This site, on a bacterial VWFA domain-containing protein, posed a problem of mixed chemistry. Its largely helical surface sets proline, leucine and tyrosine side chains among amides and charges, so a binder has to cover the nonpolar parts without stranding the polar groups beside them. The binder here was a nanobody.

Target sequence: MRRLPVYILIDTSTSMRGEPIEAVKVGIMSLIESLNQDPYALETVCLSIITYNAKAEQIVPLTEVYKFHFPEIVAKGRSALGEALMMLTEKVSEEVHKNTPTAKGDWEPLLFILSDGGYSGPIAKPVAEFKKIPFAVVVACAAGEKSHIDVLKKITNDVIQISSIDSASIKSYFKWISSSISTASLKIENSGEYDMTIDTLPPLPNEIKVLRSNNN

Starting nanobody: QVQLQESGGGLVQAGGSLRLSCAASGNIFEILANGWYRQAPGKEREFVAGILENGFPKYADSVKGRFTISRDNAKNTVYLQMNSLKPEDTAVYYCAVLARLRSDPERPRTYWGQGTQVTVSS

The two are predicted to dock like this:
């Protein structure tokens, strides 16, 4: 059966305390409400959430949208991005069905990242292992100023930015994620095939700035 | 292999009420979600109300407080009670069911009713 896996990777370090983490919770709730209203997303989409702070944790395993239970999310600790990428790599390998000689596996997954600031620990090997996984789209949202841009560009060419960690910008990002997933699920229904890039996704809200290399 | 039998539509004056029903039958292993959608002329089909696996109802903002969805699991029937109807509610209303068939119990699919016309006159 061809599912559309979607992974959301969320920085839950100490800088996310207060308004930012509450906006993440509201954003996830709104995302799930929107997907549950979309009959094609209900048929095909599976969603997983991985948070990271000093440790990485898959707080929602890859799960059909209609079965989703809202997880507890707490902001604390440092940003262990390398551990997050290693866990993401492991979970995608375990949970996403590969093609067999007799059947097609799942669609190539979508990945959405929300990162708030700095990172700790080594990243070179985690990035190398992550790059072996065929994602259809990887979008990394830099929440705040410039320090994450260079590391996020090692992960994906599709880097976007919200200029500050505020409630409206975070909620807009999750709304855009919802629209992007709905667009992907509709293309699958209409054509049985999809070719996704950030350019084929819905327009970004005005609060969000695209940061792309000119020589992509 | 799933038949959805919709009923309860019609013509009603603004401020009036209608109750839609949708009975599901056929080779059903499990019903995972029920929903009502509507489509006005020249517009895209839009969500109205739904009940997910956990039994929690959800509503489009435009109908909250006026419409109530309910489900009778023994009859595999979903209802939409529509109160305080407005001309803007005029549309073809579709029942949708997310279900697994006994012949393919691992794959849920969406099944649609034929639609029932609701017309609200001023």
């Amino acid at each position: 059966m061809r599912r559309l896996p979607v992974y959301i990777l969320i920085d839950t370090s100490t800088s996310m305390r207060g308004e930012p983490i509450e906006a993440v919770k509201v954003g996830i709730m709104s995302l799930i409400e929107s997907l549950n209203q979309d009959p094609y997303a209900l048929e095909t989409v599976c969603l997983s959430i991985i948070t990271y702070n000093a440790k990485a944790e898959q707080i929602v395993p890859l799960t059909e949208v209609y079965k989703f239970h809202f997880p507890e999310i707490v902001a604390k600790g440092r940003s262990a991005l390398g551990e997050a990428l290693m866990m993401l790599t492991e979970k995608v390998s375990e949970e996403v069905h590969k093609n067999t000689p007799t059947a097609k596996g799942d669609w190539e997954p979508l990945l959405f990242i929300l990162s708030d600031g700095g990172y700790s620990g080594p990243i070179a090997k985690p990035v190398a292992e992550f790059k072996k996984i065929p994602f259809a789209v990887v979008v990394a949202c830099a929440a705040g100023e410039k320090s994450h841009i260079d590391v996020l560009k090692k992960i994906t060419n599709d880097v976007i930015q919200i200029s500050s960690i505020d409630s409206a910008s975070i909620k807009s990002y999750f709304k855009w994620i919802s629209s992007s997933i709905s667009t992907a699920s509709l293309k699958i229904e209409n054509s049985g095939e999809y070719d996704m890039t950030i350019d084929t996704l819905p327009p970004l809200p005005n609060e969000i700035k695209v940061l792309r290399s000119n020589n992509n | 292999q799933v038949q959805l039998q919709e009923s309860g539509g019609g013509l009603v004056q603004a401020g009036g009420s209608l109750r839609l029903s949708c009975a599901a039958s056929g080779n059903i292993f499990e019903i995972l979600a029920n929903g009502w959608y509507r489509q006005a002329p020249g517009k895209e089909r839009e969500f109205v109300a739904g009940i997910l696996e956990n039994g929690f109802p959800k509503y489009a903002d435009s109908v909250k407080g006026r419409f109530t969805i309910s489900r009778d699991n023994a009859k595999n029937t979903v209802y939409l009670q529509m109160n305080s109807l407005k001309p803007e509610d005029t549309a073809v209303y579709y029942c949708a069911v997310l279900a697994r068939l006994r012949s393919d119990p691992e794959r849920p699919r969406t099944y649609w009713g034929q639609g029932t016309q609701v017309t609200v006159s001023s």

Residues are numbered sequentially along each chain, not by an antibody scheme. All structures and binding effects described here were computed, and none was measured. Each mutant was built on the running best, initially the starting nanobody.

## Mutant 1: E53F

The binder's Glu53, in CDR2, lay against the target's Tyr66. Adding E53F was predicted to make binding much weaker. No reliable pose emerged, so I can only suggest that the rigid ring was too bulky there.

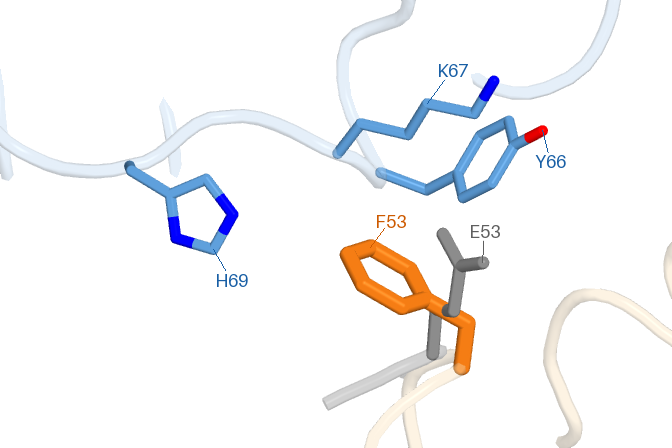
E53F is shown with the old side chain in gray, the new one in orange, and target residues Tyr66, Lys67 and His69 in blue. Each close-up shows one of several predicted models, with close polar atoms joined by dashes; the description keeps to bonds found in a majority of the models.

## Mutant 2: L32F

In CDR1, Leu32 also rested on the target's Tyr66. Variant L32F showed essentially no change in computed affinity and was not kept. Phe32 still met Tyr66, while the binder's Pro108 gained packing on that tyrosine and its Arg100 lost a hydrogen bond to it. These changes may have cancelled out.

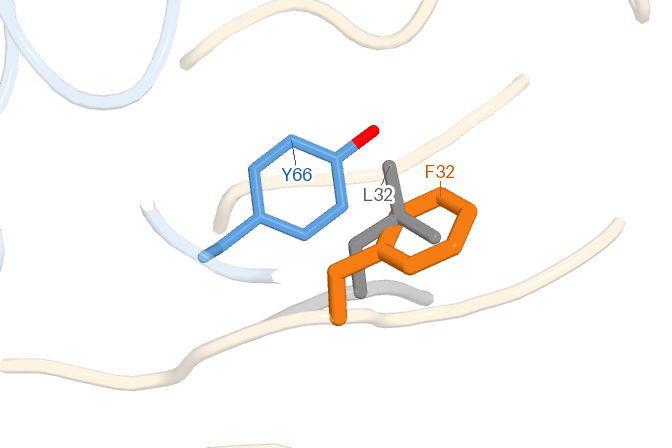
L32F is shown beside the target's Tyr66.

## Mutant 3: L52M and P108E

Leu52 in CDR2 packed against the target's Asn36, and Pro108 in CDR3 grazed its Glu43 and Tyr66. The binder bearing L52M and P108E was modelled to engage far less tightly than the running best. It could not be placed with confidence. A new carboxylate near Glu43 may have been repelled, but either substitution could have been responsible.

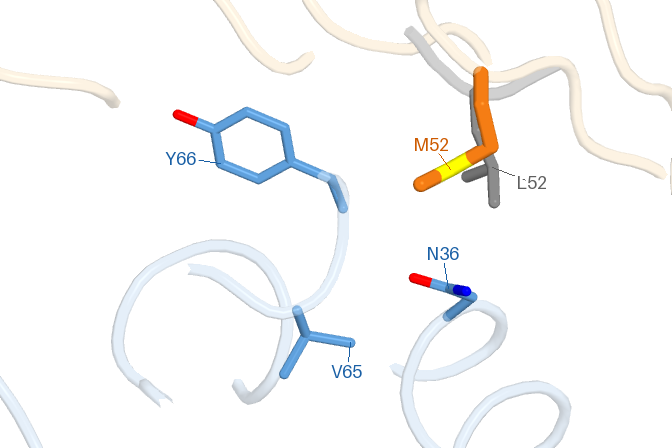
L52M is laid onto the earlier design's pose, with target residues Asn36, Val65 and Tyr66.

## Mutant 4: R109P

Arg109 in CDR3 made only glancing contact with the target's Glu43. Introducing R109P was expected to weaken binding greatly. The bound position became uncertain. Proline removes a backbone NH and restricts the chain, so it may have distorted the loop, besides removing a positive charge near an acid.

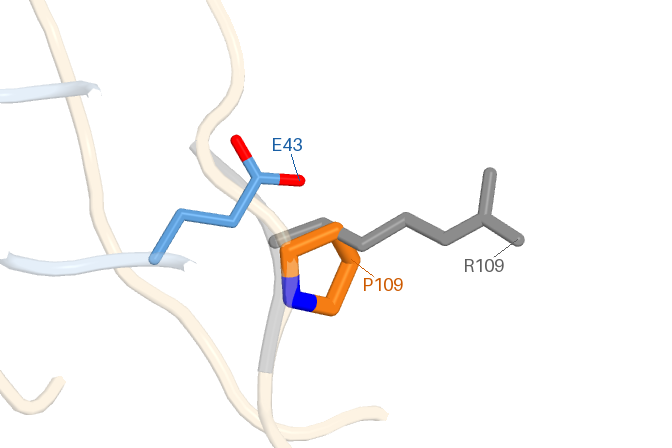
R109P is shown with the target's Glu43.

## Mutant 5: L32D

L32D replaced the CDR1 leucine lying on the target's Tyr66. The variant showed a loss in predicted affinity. There was no dependable pose to inspect, but a short, strongly hydrated carboxylate was probably a poor cover for an aromatic ring.

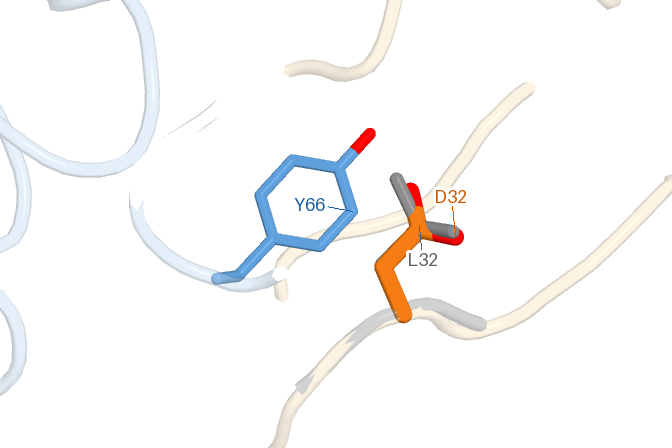
L32D is laid onto the earlier design's pose, beside the target's Tyr66.

## Mutant 6: R107K and P108I

In CDR3, Arg107 leaned on the target's Met1, while Pro108 brushed its Glu43 and Tyr66. With R107K and P108I, the binder was predicted to hold the target far less tightly than the running best did. No convincing complex formed. Lysine's shorter reach or the loss of proline's rigidity could have mattered, and the pair did not separate them.

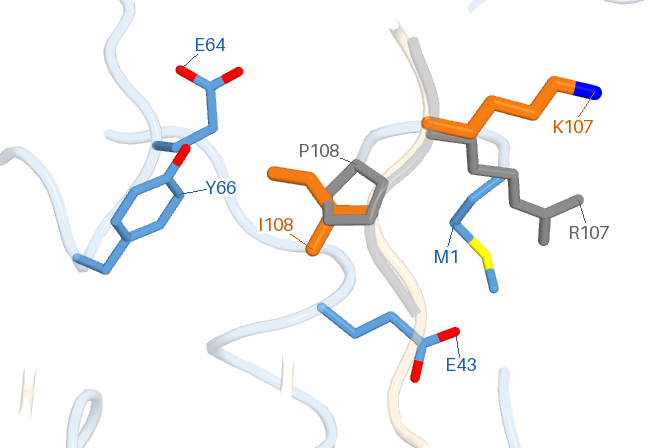
R107K and P108I are shown with target residues Met1, Glu43, Glu64 and Tyr66.

## Mutant 7: T110S

Thr110 in CDR3 hydrogen-bonded to the backbone of the target's Pro39. Adding T110S made the computed binding much weaker. The binder had no well-defined placement. Serine retains the hydroxyl, so I suspect that threonine's methyl branch had helped to fill space or steady the chain.

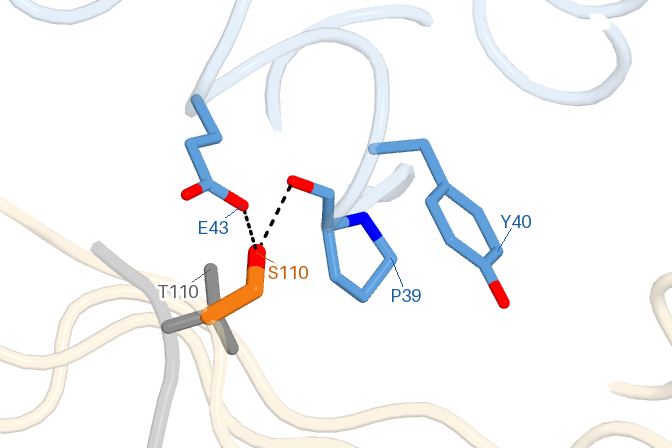
T110S is shown with target residues Pro39, Tyr40 and Glu43.

## Mutant 8: P108N and T110Y

P108N replaced the binder proline that skimmed the target's Glu43 and Tyr66, and T110Y replaced the threonine bonded to its Pro39 backbone. Together they gave a loss in modelled affinity. Without a trustworthy pose, a looser loop and an oversized ring both remained possible explanations.

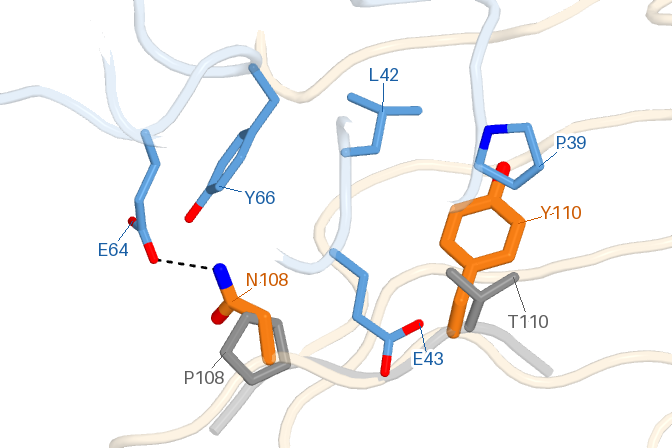
P108N and T110Y are shown with target residues Pro39, Leu42, Glu43, Glu64 and Tyr66.

## Mutant 9: K58T

Lys58 in CDR2 lay against the target's Glu33 and formed a salt bridge with it. The binder bearing K58T was predicted to engage more tightly than the running best, and took its place. Thr58 gave up Glu33 and packed against the target's Gln37. An exposed salt bridge often barely repays the cost of desolvating and ordering a lysine, which may explain why a compact side chain did better.

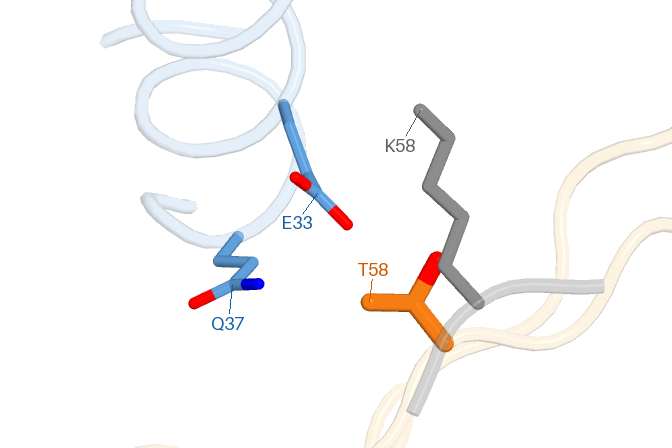
K58T is shown with target residues Glu33 and Gln37.

## Mutant 10: P108T

With K58T carried forward, the binder's Pro108 still only grazed the target's Glu43 and Tyr66. Adding P108T was expected to make binding weaker. Thr108 kept those faint contacts and added another with the target's Met1. The contacts did not explain the loss, which suggests that proline mattered for the shape of CDR3.

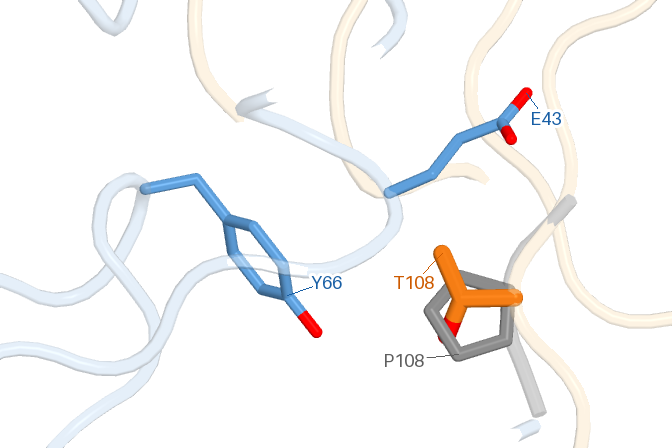
P108T is shown with target residues Glu43 and Tyr66.

## Mutant 11: L32I and L52Y

The binder's Leu32 sat on the target's Tyr66, while its Leu52 now scarcely reached the target's Asn36. The variant with L32I and L52Y showed a large loss in computed affinity. It had no reliable pose. The tyrosine was the greater change in size and may have crowded the interface, though neither substitution was isolated here.

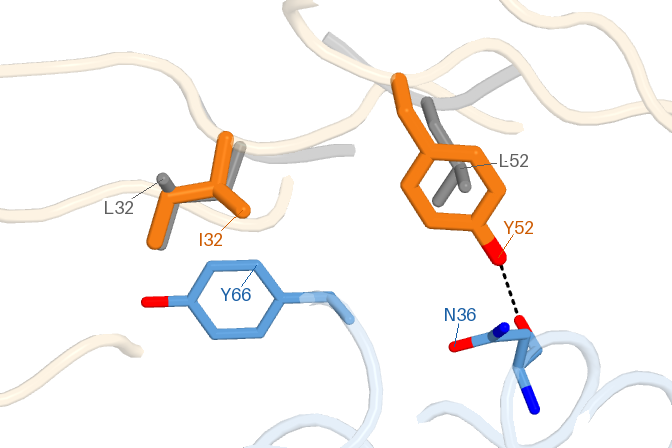
L32I and L52Y are shown with target residues Asn36 and Tyr66.

## Mutant 12: L52I and T110I

In the running best, Leu52 lightly touched the target's Asn36. The binder's Thr110 hydrogen-bonded to the target's Pro39 backbone and, through both side chain and backbone, to its Glu43. The binder bearing L52I and T110I was modelled to engage far more tightly, and became the running best.

Ile52 packed against the target's Asn36 and Tyr66. Ile110 exchanged the side-chain hydrogen bonds for packing on Pro39 and Glu43 but kept the backbone bond, while the binder's Thr58 lost its contact with the target's Gln37. Branched nonpolar side chains apparently fitted this surface better, although the credit could not be divided between them.

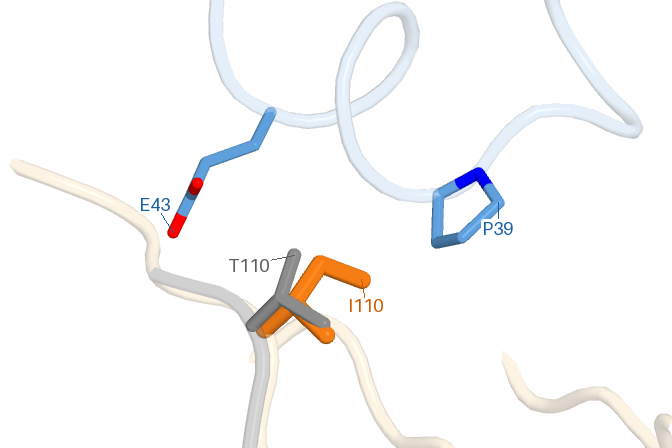
T110I is shown with target residues Pro39 and Glu43.

## Mutant 13: I110Y

The binder's Ile110 covered the target's Pro39 and Glu43, with a backbone hydrogen bond to the latter. Introducing I110Y was predicted to weaken binding. Tyr110 kept those contacts and reached the target's Leu42, but the pose shifted. The binder's Glu53 gained a backbone-to-backbone hydrogen bond with the target's Tyr66 and packing on its Lys67, and the binder's Asn54 bonded to the backbone of the target's Phe68. Despite these additions, the ring probably pushed the nanobody into a poorer overall fit.

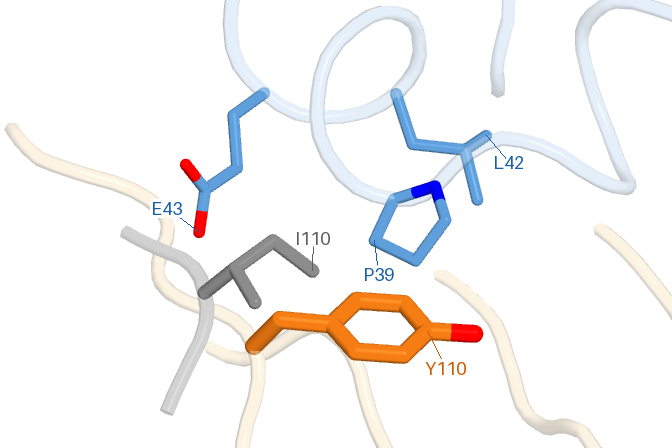
I110Y is shown with target residues Pro39, Leu42 and Glu43.

## Mutant 14: L32I

Leu32 in CDR1 still rested on the target's Tyr66. Variant L32I, this time a single substitution, showed a gain in predicted affinity and was carried forward. Ile32 met the same tyrosine, so any improvement in fit was subtle, perhaps from branching closer to the backbone. This pointed to L52Y as the trouble in mutant 11, though the background had since changed.

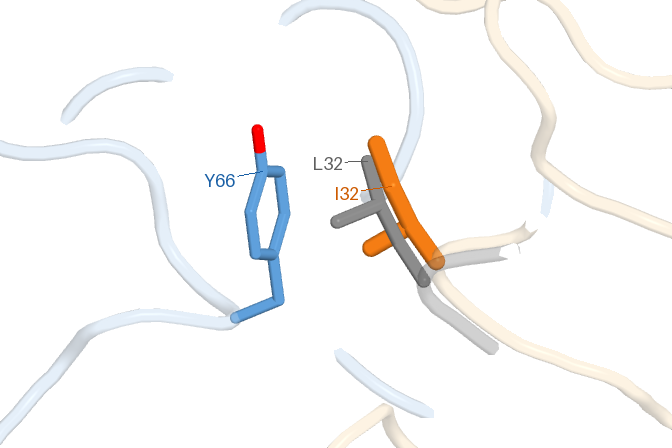
L32I is shown beside the target's Tyr66.

## Mutant 15: I52T

Ile52 in CDR2 spanned the target's Asn36 and Tyr66. The binder bearing I52T was expected to engage far less tightly than the running best. No dependable pose remained. Threonine keeps the branch but is smaller and polar, so this position probably needed isoleucine's nonpolar bulk.

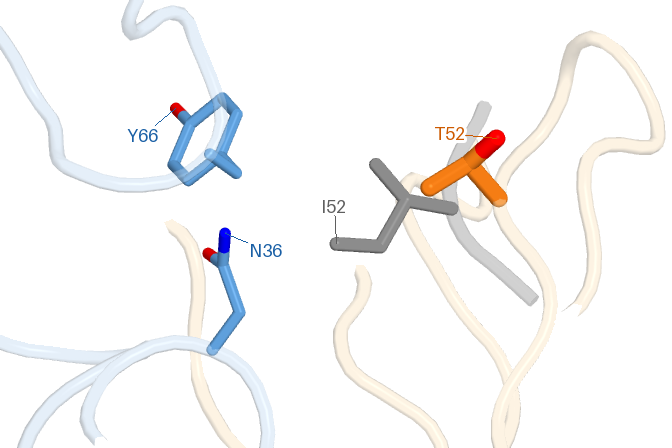
I52T is laid onto the earlier design's pose, with target residues Asn36 and Tyr66.

## Mutant 16: E53I

By now the binder's Glu53 only brushed the target's Tyr66. Adding E53I left the computed binding about the same, and the running best stood. Ile53 made no consistent contact with the target, suggesting that the glutamate had contributed little in this background.

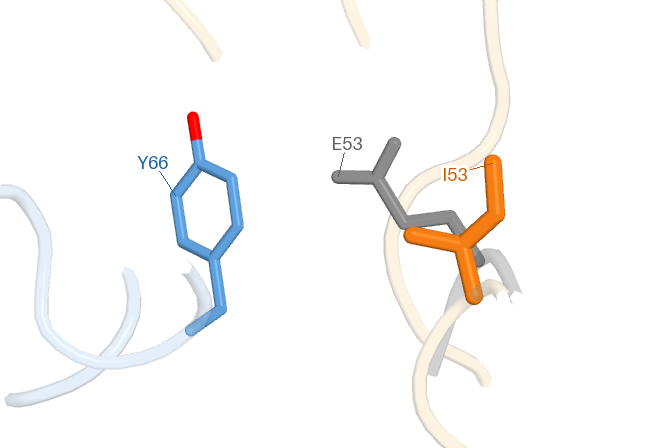
E53I is shown with the target's Tyr66.

## What this target wants

The best design overall was mutant 14, carrying L32I, L52I, K58T and T110I. It was predicted to bind far better than the starting nanobody, with a confidently modelled interface.

Final sequence: QVQLQESGGGLVQAGGSLRLSCAASGNIFEIIANGWYRQAPGKEREFVAGIIENGFPTYADSVKGRFTISRDNAKNTVYLQMNSLKPEDTAVYYCAVLARLRSDPERPRIYWGQGTQVTVSS

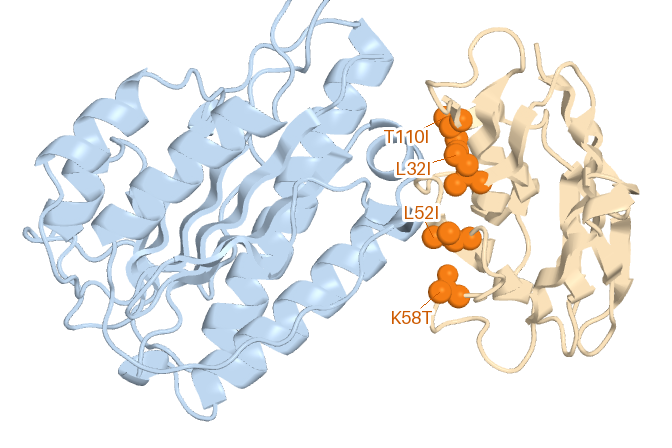
The whole final complex is shown with the target in pale blue, the binder in pale orange, and side chains that differ from the start as orange spheres.

The predictions favored branched, nonpolar side chains, specifically isoleucine, at binder positions 32, 52 and 110. Ile32 and Ile52 gathered on the target's Tyr66, joined by the binder's Leu98 and a hydrogen bond from its Arg100, despite the like charge of the target's Lys67 nearby. Leu98 also covered the target's Leu42 and Glu43. Ile110 lay over the target's Pro39, Tyr40 and Glu43, keeping its backbone hydrogen bond to the last.

Framework aromatics completed the interface: Tyr37 and Trp112 packed against the target's Pro39 and hydrogen-bonded to its Gln37 backbone and Tyr40, respectively, while framework Phe47 rested on Gln37. Like Leu98 and Arg100, they were never varied.

At the binder's edges, the predictions favored threonine over lysine at 58 and keeping proline at 108. They disfavored aspartate at 32, threonine at 52, phenylalanine at 53, proline at 109, and serine or tyrosine at 110. Close nonpolar fit seemed to count for more here than larger side chains or additional polar contacts.